Mutating an antibody Fv against a DUF551 domain-containing protein

The target is a DUF551 domain-containing protein, or possibly one domain of it, with this sequence: MDDNGNQWVNVEHRLPESKEGMWSKEVIALTDTGDVFKLSCMGSYWQRTKAFIDSGASKVTHWMPLNYPDD

The site combines several strands, which offer mostly hydrophobic side chains, with neighboring loops, chiefly the one at the N-terminus.

The binder is an antibody Fv, and the working design, meaning the best so far, begins as: VH: QVQLVQSGAEVKKPGSSVKVSCKSSGGIRNNNAISWVRQAPGQGLDWMGGIIAVVDYAAYAQKFQGRVTISADIFSNTAYMELNSLTSEDTAVYFCARGSVSPHGVPYDVWGQGTTVTVSS VL: QSALTQPPAVSGTPGQRVTISCSGSDSNFEGVHVNWYQQFPGTAPKLLIYSNNKRPSVVPDRFSGSKSGTSASLAISGLQSEDEAEYYCAARSGNVLGQVFGGGTQLTVL

This is the structural model for those sequences.
């Protein structure tokens, strides 16, 4: 069942692409609390939104592209 | 105690569409997805698609791609599944189910009561 | 993940231990987690086992799950008449939302 859905990418395997000194495109990020957020990263540093902080999360563990799957 | 309450039974003609609702009494949370699973009479369970409402991310099984649209309204705590171009083969009970988005989290631990959709001429 | 294969029916008598098998044809099945659902006629499925062998607290401990290689099993010890139901295995795939279900196994308690 890999037709139309994105897979989780482990941050230890691969990070969203970003140019040096710039934020990546926004992605769907899964945190250590099991919550999901729309976040960007700069290299290995993940955006710390208010929602992220309020959730009590300490790190992003997985991510996936924001784009919807094709037909 | 979270409950998923679905809209009532529907009788539809071939070629029409159906939209089933699924309301969560506990609200829509950032760590859960709503999936839609159908069961034709005397048949097994068949995943149709699902949504992570808070980030507006939906995915669909290939056999339903192009005919099904899954959406959610977080303010009303309700997910929707719309199936278009109905045929008699779409006669089934349609369930919504809640599960964790985490790779090893608890899957479909809460199910709606099911919505019977009958497609006949 | 592709098709999951279950026997269409199994039977047992009260007090027996029965097992229901679930096998995958996909080369990646070894790395996926298997879930089990119980369904009585006219009702929604109920989660019985997740992540191969984890049991929700509301599920009696006579239900257990295991997984080895390309096969998973649900075991029911101390079989009771109320265990007569349809049982489905399911597997998460790499897709974050979906599960592939087996064809189901009807358990009859004689």
């Amino acid at each position: 069942m890999d037709d139309n859905g994105n897979q989780w990418v482990n941050v230890e395997h691969r990070l969203p692409e970003s140019k040096e000194g710039m934020w990546s495109k926004e992605v769907i990020a899964l945190t250590d609390t099991g919550d999901v957020f729309k976040l960007s990263c700069m290299g290995s540093y993940w955006q710390r939104t208010k929602a992220f902080i309020d959730s009590g999360a300490s790190k992003v563990t997985h991510w996936m592209p924001l784009n919807y799957p094709d037909d | 105690q979270v409950q998923l309450v679905q809209s009532g039974a529907e009788v539809k003609k071939p070629g029409s569409s159906v939209k089933v609702s699924c309301k969560s009494s506990g609200g829509i949370r950032n760590n859960n997805a709503i999936s839609w699973v159908r069961q034709a009479p005397g048949q097994g369970l068949d995943w149709m698609g699902g949504i992570i409402a808070v980030v507006d991310y939906a995915a669909y099984a290939q056999k339903f791609q192009g005919r099904v649209t899954i959406s959610a309204d977080i303010f009303s705590n309700t997910a929707y599944m719309e199936l278009n171009s109905l045929t008699s083969e779409d006669t089934a009970v349609y369930f919504c189910a809640r599960g964790s988005v985490s790779p090893h989290g608890v899957p479909y631990d809460v199910w709606g009561q099911g919505t019977t959709v009958t497609v006949s001429s | 993940q592709s098709a999951l294969t279950q026997p269409p029916a199994v039977s047992g008598t009260p007090g027996q231990r029965v097992t229901i098998s679930c096998s995958g044809s996909d080369s990646n099945f070894e790395g996926v987690h298997v879930n089990w659902y119980q369904q009585f006629p006219g009702t929604a499925p109920k989660l019985l086992i997740y992540s191969n062998n984890k049991r929700p607290s509301v599920v009696p401990d006579r239900f257990s799950g295991s997984k080895s290689g390309t096969s998973a099993s649900l075991a029911i010890s101390g079989l009771q008449s109320e265990d007569e139901a349809e049982y489905y295995c399911a597997a998460r795939s790499g897709n974050v939302l979906g599960q592939v279900f087996g064809g189901g196994t009807q358990l009859t308690v004689l």

All structures and binding outcomes here come from computation, and none has been measured. Numbering is sequential along each chain. Antibody residues are marked heavy-chain or light-chain, and unmarked residues are the target's.

1. Heavy-chain V101 in CDR-H3 rests against the target's V36 and hydrogen-bonds to W8 through its backbone. Is predicted binding lower or higher after heavy-chain V101T? Lower. The variant cannot be placed reliably on the target, so its contacts are unknown. Threonine is shaped like valine, which suggests that its hydroxyl is unwelcome at this hydrophobic spot.

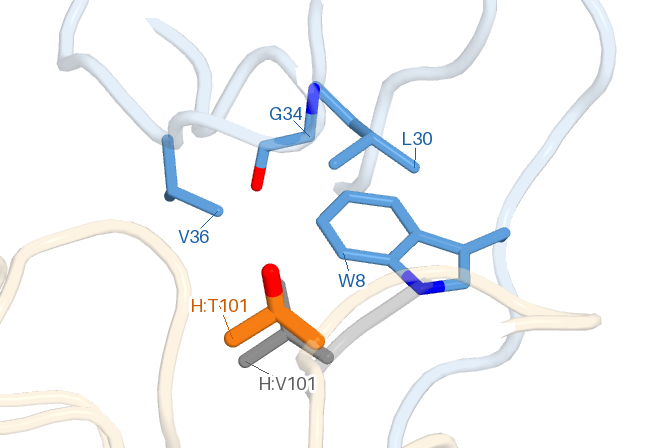
Heavy-chain V101T is shown with the old side chain gray, the new one orange, and target W8, L30, G34 and V36 blue. The close-ups each come from a single predicted structure, whose polar contacts are dashed; the text follows the consensus of the predictions, so the two can differ.

2. Heavy-chain Y57 in CDR-H2 lies against N6, I28 and M64 and hydrogen-bonds to the N6 backbone, while light-chain G94 in CDR-L3 grazes N6, Q7 and W8. Heavy-chain Y57L with light-chain G94D would impair recognition. True? True, predicted recognition is greatly impaired. No dependable pose emerges, and either the lost ring or the added charge could be responsible.

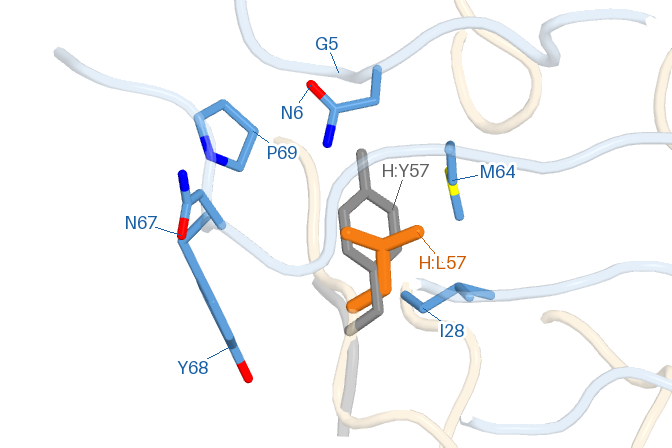
Heavy-chain Y57L is laid onto the earlier design's pose beside target N6, I28 and M64.

3. Heavy-chain N30 in CDR-H1 touches D35 and hydrogen-bonds to the V36 backbone, and light-chain S93 in CDR-L3 touches M1. Does heavy-chain N30S with light-chain S93R reduce binding? No, predicted binding increases, and both mutations join the working design. The serine keeps the backbone bond to V36 and adds a hydrogen bond to D35, while the arginine forms a salt bridge with D3. Either aspartate contact may explain the gain.

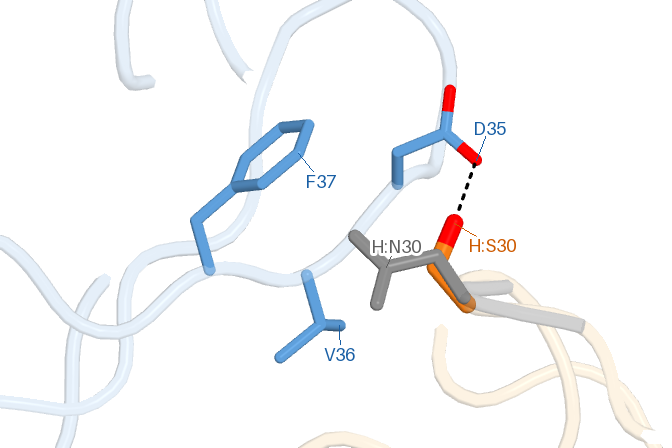
Heavy-chain N30S is shown with target D35, V36 and F37.

4. Light-chain D26 in CDR-L1 has no lasting contact with the target. Is predicted binding lower or higher after light-chain D26F? Higher, and the mutation is carried forward. The phenylalanine has no lasting contact either, so contacts do not explain the result. Removing a negative charge may help against this acidic target.

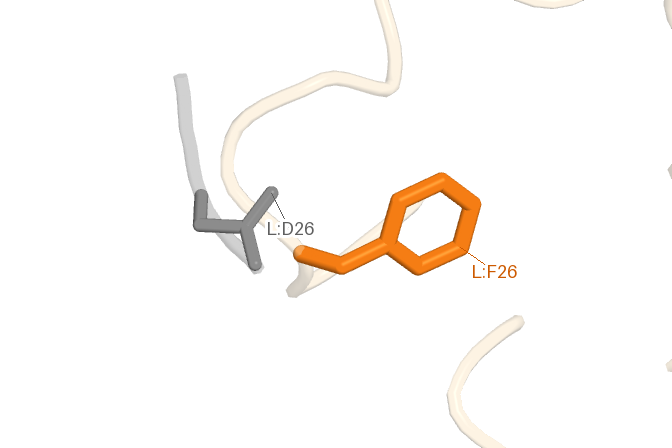
Light-chain D26F is shown with no target residue close enough to draw.

5. Light-chain Q99 in CDR-L3 has no regular partner on the target. Is it true that light-chain Q99A would impair recognition? Yes, modelled recognition suffers badly. The alanine also lacks a partner, but the pose shifts: light-chain V32 meets N4, while the heavy chain loses a contact with D35 and hydrogen bonds to N4 and N6. The glutamine may support the binding loops from within the antibody.

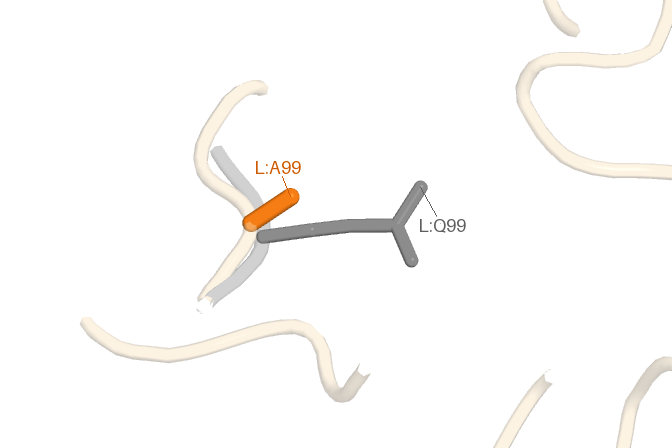
Light-chain Q99A is shown with the old binder laid onto the new pose and no target residue nearby.

6. Heavy-chain S30 bonds to D35 and V36. In CDR-H3, heavy-chain S102 brushes L30 and G34, and heavy-chain P103 sits against W8, L30 and H62. Do heavy-chain S30T, S102R and P103D together reduce binding? Yes, predicted binding falls sharply. The threonine keeps the D35 bond but loses V36, the arginine bonds to the D32 backbone, and the aspartate only skims W8. Putting a charge in place of proline's nonpolar packing is a plausible cost, though it is not tested alone.

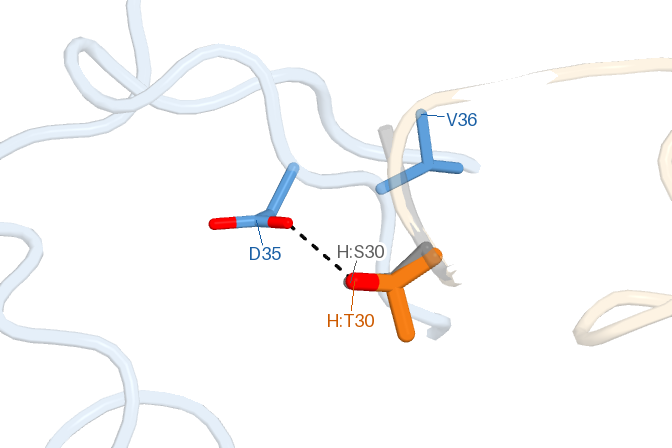
Heavy-chain S30T is shown with target D35 and V36.

7. Heavy-chain S30 holds D35 and V36, heavy-chain Y57 bonds to N6 and touches I28, M64 and Y68, and light-chain G94 grazes the N-terminal loop. Is predicted binding lower or higher after heavy-chain S30N and Y57F with light-chain G94H? Much lower. The asparagine makes no stable contact, the phenylalanine meets I28, M64 and L66 without bonding to N6, and the histidine touches D3. The two lost hydroxyls may matter, but their effects cannot be separated from the histidine's.

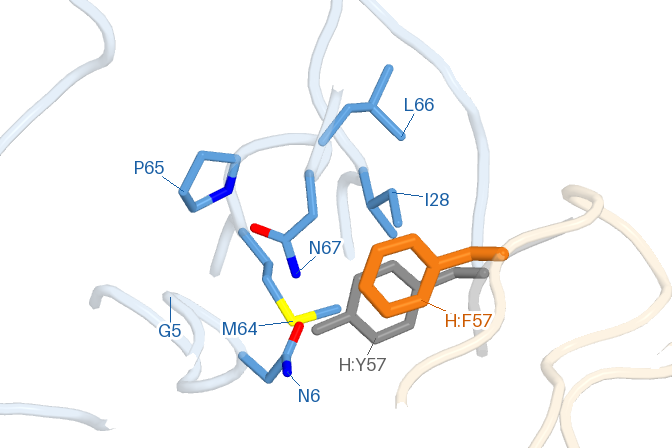
Heavy-chain Y57F is shown with target N6, I28, M64 and L66.

8. In the working design, heavy-chain A59 in CDR-H2 lightly touches N4 and G5, and light-chain R93 now only brushes M1, D2 and D3. Heavy-chain A59V with light-chain R93V would impair recognition. True? True, and the predicted loss is large. The heavy-chain valine reaches N6, the light-chain valine has no steady partner, and heavy-chain Y60 loses its backbone bond to N4. Crowding of the loop or loss of the positive charge could be the cause.

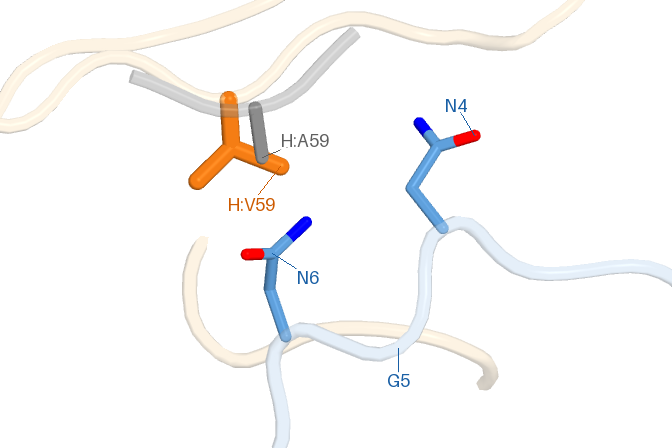
Heavy-chain A59V is shown with target N4, G5 and N6.

9. The backbone of heavy-chain A58 in CDR-H2 hydrogen-bonds to Y68. Does heavy-chain A58T reduce binding? Yes, computed binding drops. The Y68 bond disappears, as does the bond from heavy-chain Y60 to N4. A branched side chain may nudge this stretch of backbone out of position.

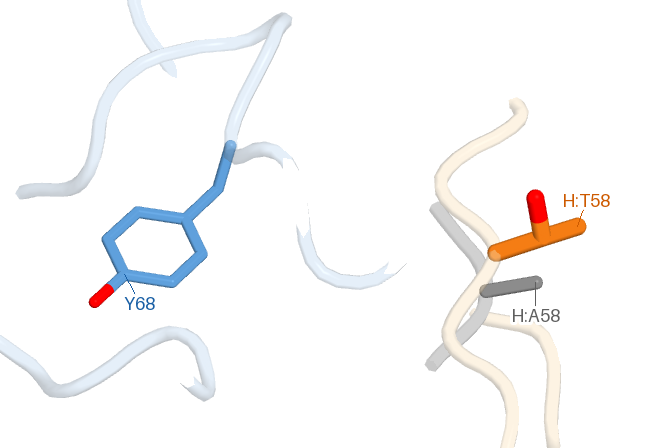
Heavy-chain A58T is shown with target Y68.

10. Heavy-chain Y57 lies across I28, M64 and Y68 and bonds to the N6 backbone. Is predicted binding lower or higher after heavy-chain Y57S? Far lower. The serine scarcely reaches I28, and other heavy-chain contacts with N4, D35 and V36 are lost. The large ring probably anchors the surrounding interface, a job that a hydroxyl on a short side chain cannot do.

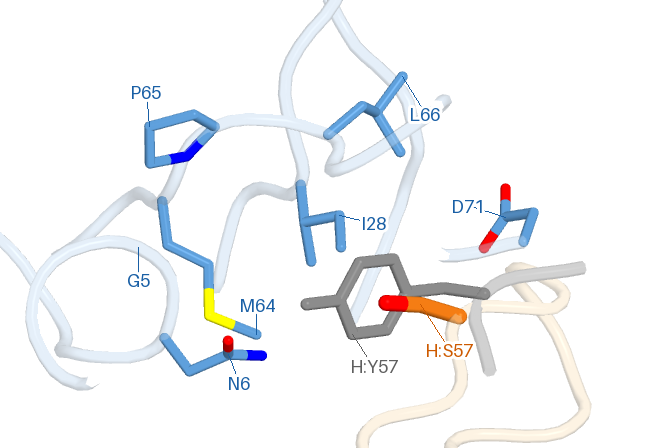
Heavy-chain Y57S is shown with target N6, I28 and M64.

11. Light-chain G94 makes glancing contact with M1, D3, G5 and Q7. Is it true that light-chain G94M would impair recognition? Yes, recognition is predicted to weaken. The methionine rests on Q7 and bonds to it through its backbone, so the new contacts do not account for the loss. The loop may need glycine's small size or flexibility.

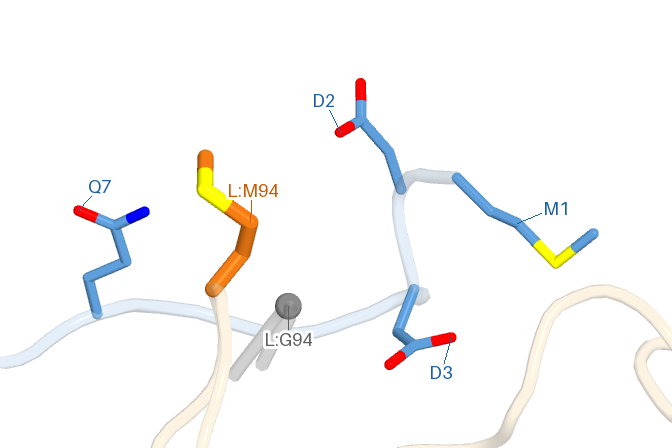
Light-chain G94M is shown with target M1, D2, D3 and Q7.

12. Light-chain R93 lies at the fringe of M1, D2 and D3. Does light-chain R93K reduce binding? Yes, modelled binding declines. The lysine settles against M1 and forms no salt bridge. Since the charge is unchanged, arginine's longer reach and broader hydrogen-bonding group may suit the aspartates better.

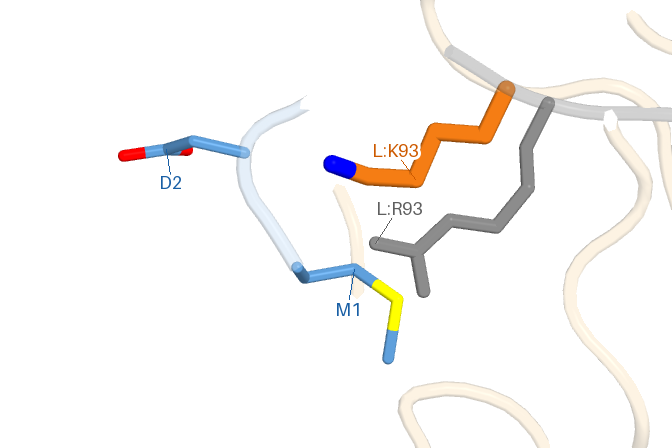
Light-chain R93K is shown with target M1 and D2.

13. Heavy-chain N32 in CDR-H1 and light-chain N28 and V32 in CDR-L1 all lack stable target contacts. Is predicted binding lower or higher after heavy-chain N32Y with light-chain N28R and V32K? Higher, and all three enter the working design. The arginine lies against D3 and the lysine forms a salt bridge with it, while the tyrosine finds no partner. Among other adjustments, light-chain F26 meets D2, heavy-chain I52 meets V36, and heavy-chain Y60 releases N4. Charge pairing with the acidic N-terminus is the likeliest reason, though no single mutation can be credited.

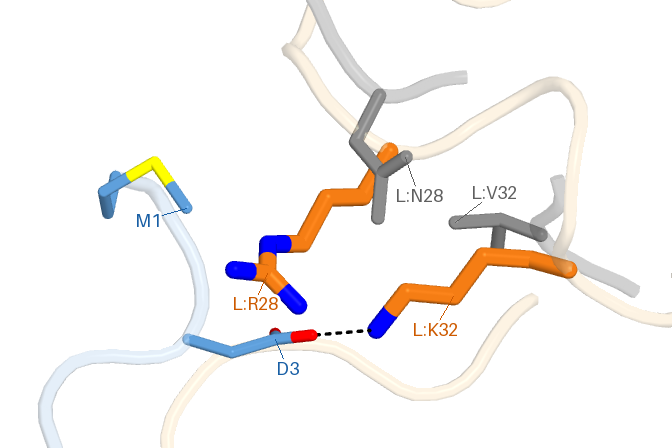
Light-chain N28R and V32K are shown with target M1 and D3.

14. Heavy-chain S30 still bonds to D35 and V36, and light-chain R93 now has a salt bridge with D2. Heavy-chain S30N with light-chain R93K would impair recognition. True? True, predicted recognition is severely impaired. The asparagine bonds only to the V36 backbone, and the pose shifts so that light-chain K93 and K32 both engage D71. Giving up contacts with D35 and D2 together may let the antibody slide.

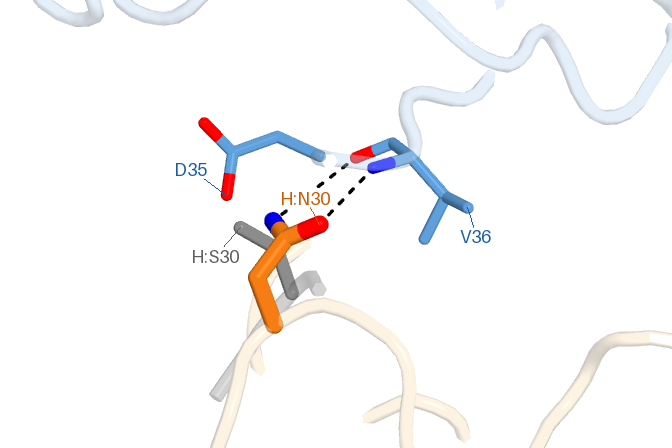
Heavy-chain S30N is shown with target D35 and V36.

15. Heavy-chain S102 skims L30 and G34, heavy-chain P103 rests on W8 and H62, and light-chain S27 in CDR-L1 hydrogen-bonds to D2. Do heavy-chain S102Y and P103V with light-chain S27K reduce binding? Yes, binding is expected to fall. In a different pose, the tyrosine touches L30 and bonds to the G34 backbone, the valine has no firm contact, and the lysine lies by D70 and D71. These gains apparently fail to replace the contacts with W8, H62 and D2.

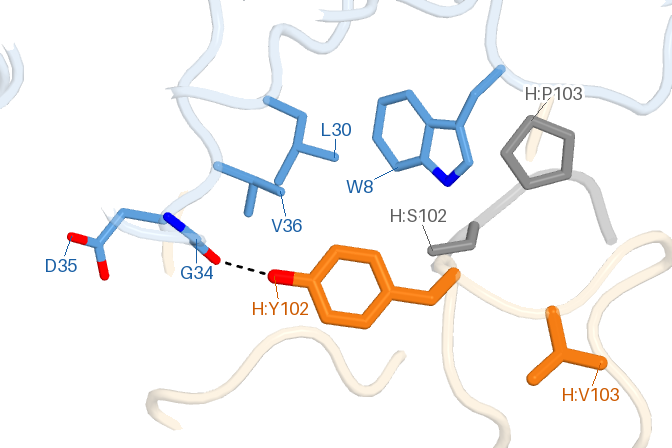
Heavy-chain S102Y and P103V are shown near target W8, L30 and G34, with the old binder laid onto the new pose.

16. In CDR-H1, heavy-chain R29 has no regular partner and heavy-chain N31 touches D35, while heavy-chain S102 in CDR-H3 grazes L30 and G34. Is predicted binding lower or higher after heavy-chain R29F, N31Q and S102T? Neither; it is essentially the same, and the working design stays as it is. The phenylalanine finds no partner, the glutamine hydrogen-bonds to D35 and the T33 backbone, and the threonine rests on L30. The contacts do not explain why these additions bring no net gain.

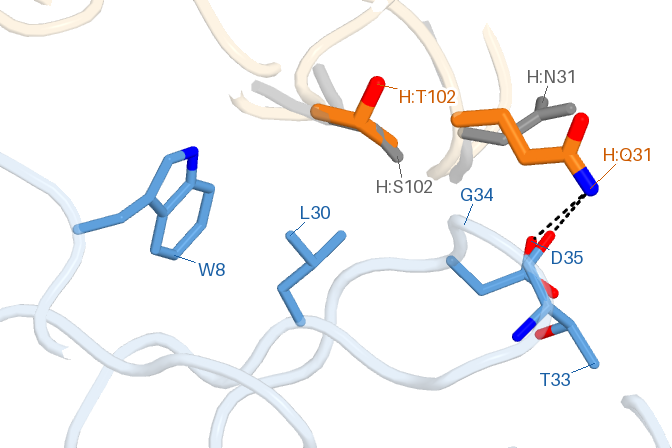
Heavy-chain N31Q and S102T are shown with target L30, T33, G34 and D35.

17. Heavy-chain S30 hydrogen-bonds to D35 and pairs its backbone with that of V36. Is it true that heavy-chain S30V would impair recognition? Yes, computed recognition weakens. The valine keeps the backbone pairing and touches D35 without bonding to it, and heavy-chain I52 leaves V36. This points to a useful role for the serine hydroxyl.

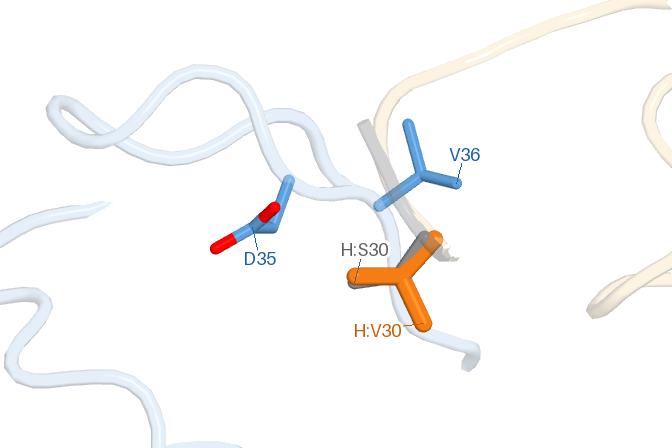
Heavy-chain S30V is shown with target D35 and V36.

18. Heavy-chain S30 sits against D35 while bonding to it and to V36. Does heavy-chain S30M reduce binding? Yes, predicted binding decreases. The methionine makes neither bond and hardly touches D35, and contacts elsewhere with V36, D3 and G5 are lost. A long nonpolar side chain seems poorly matched to this polar spot.

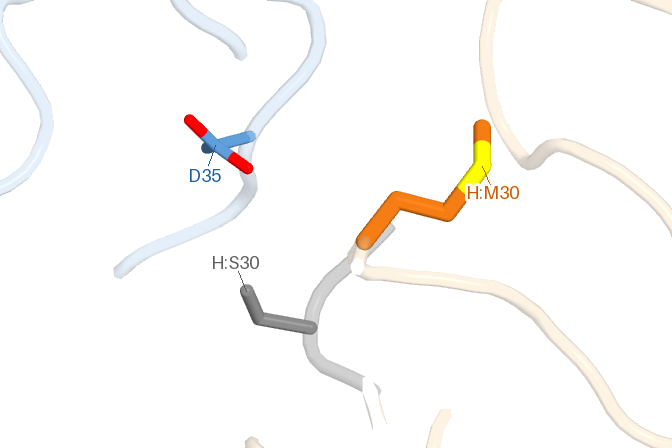
Heavy-chain S30M is shown near target D35, with the old binder laid onto the new pose.

The best design overall is variant 13, which carries heavy-chain N30S and N32Y and light-chain D26F, N28R, V32K and S93R. It is predicted to bind far better than the starting design, and its interface is modelled with moderate confidence. Its sequence is: VH: QVQLVQSGAEVKKPGSSVKVSCKSSGGIRSNYAISWVRQAPGQGLDWMGGIIAVVDYAAYAQKFQGRVTISADIFSNTAYMELNSLTSEDTAVYFCARGSVSPHGVPYDVWGQGTTVTVSS VL: QSALTQPPAVSGTPGQRVTISCSGSFSRFEGKHVNWYQQFPGTAPKLLIYSNNKRPSVVPDRFSGSKSGTSASLAISGLQSEDEAEYYCAARRGNVLGQVFGGGTQLTVL

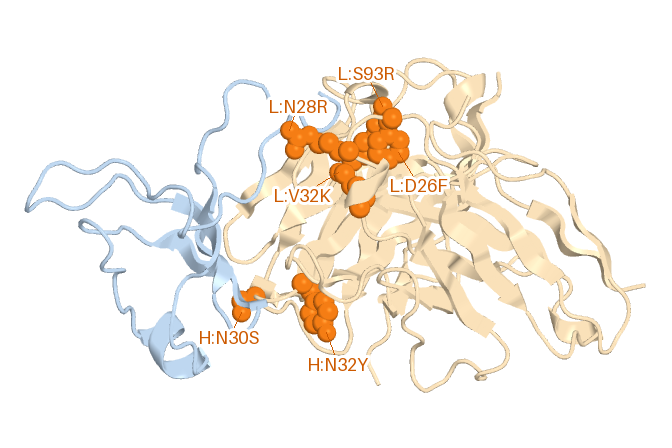
The whole final complex is shown with the target pale blue, the binder pale orange, and side chains that differ from the start as orange spheres.

On the target's hydrophobic surface, the predictions favor tyrosine at heavy-chain 57, which covers I28 and M64 and bonds to N6, and nonpolar valine at heavy-chain 101 against V36. Heavy-chain P103 adds packing on W8 and H62, though it is only changed alongside other residues, and the untested heavy-chain V55 covers I28 and V36 through K38. Beside D35, the favored residue is a small hydrogen-bonding serine at heavy-chain 30.

At the acidic D2 and D3, the predictions favor a positively charged light chain, with arginine rather than lysine at light-chain 93 and probably basic residues at light-chain 28 and 32. They disfavor shrinking heavy-chain Y57, putting nonpolar side chains at heavy-chain 30, and adding bulk at heavy-chain A58 or light-chain G94. They also favor keeping light-chain Q99, which appears to matter even without a steady contact of its own.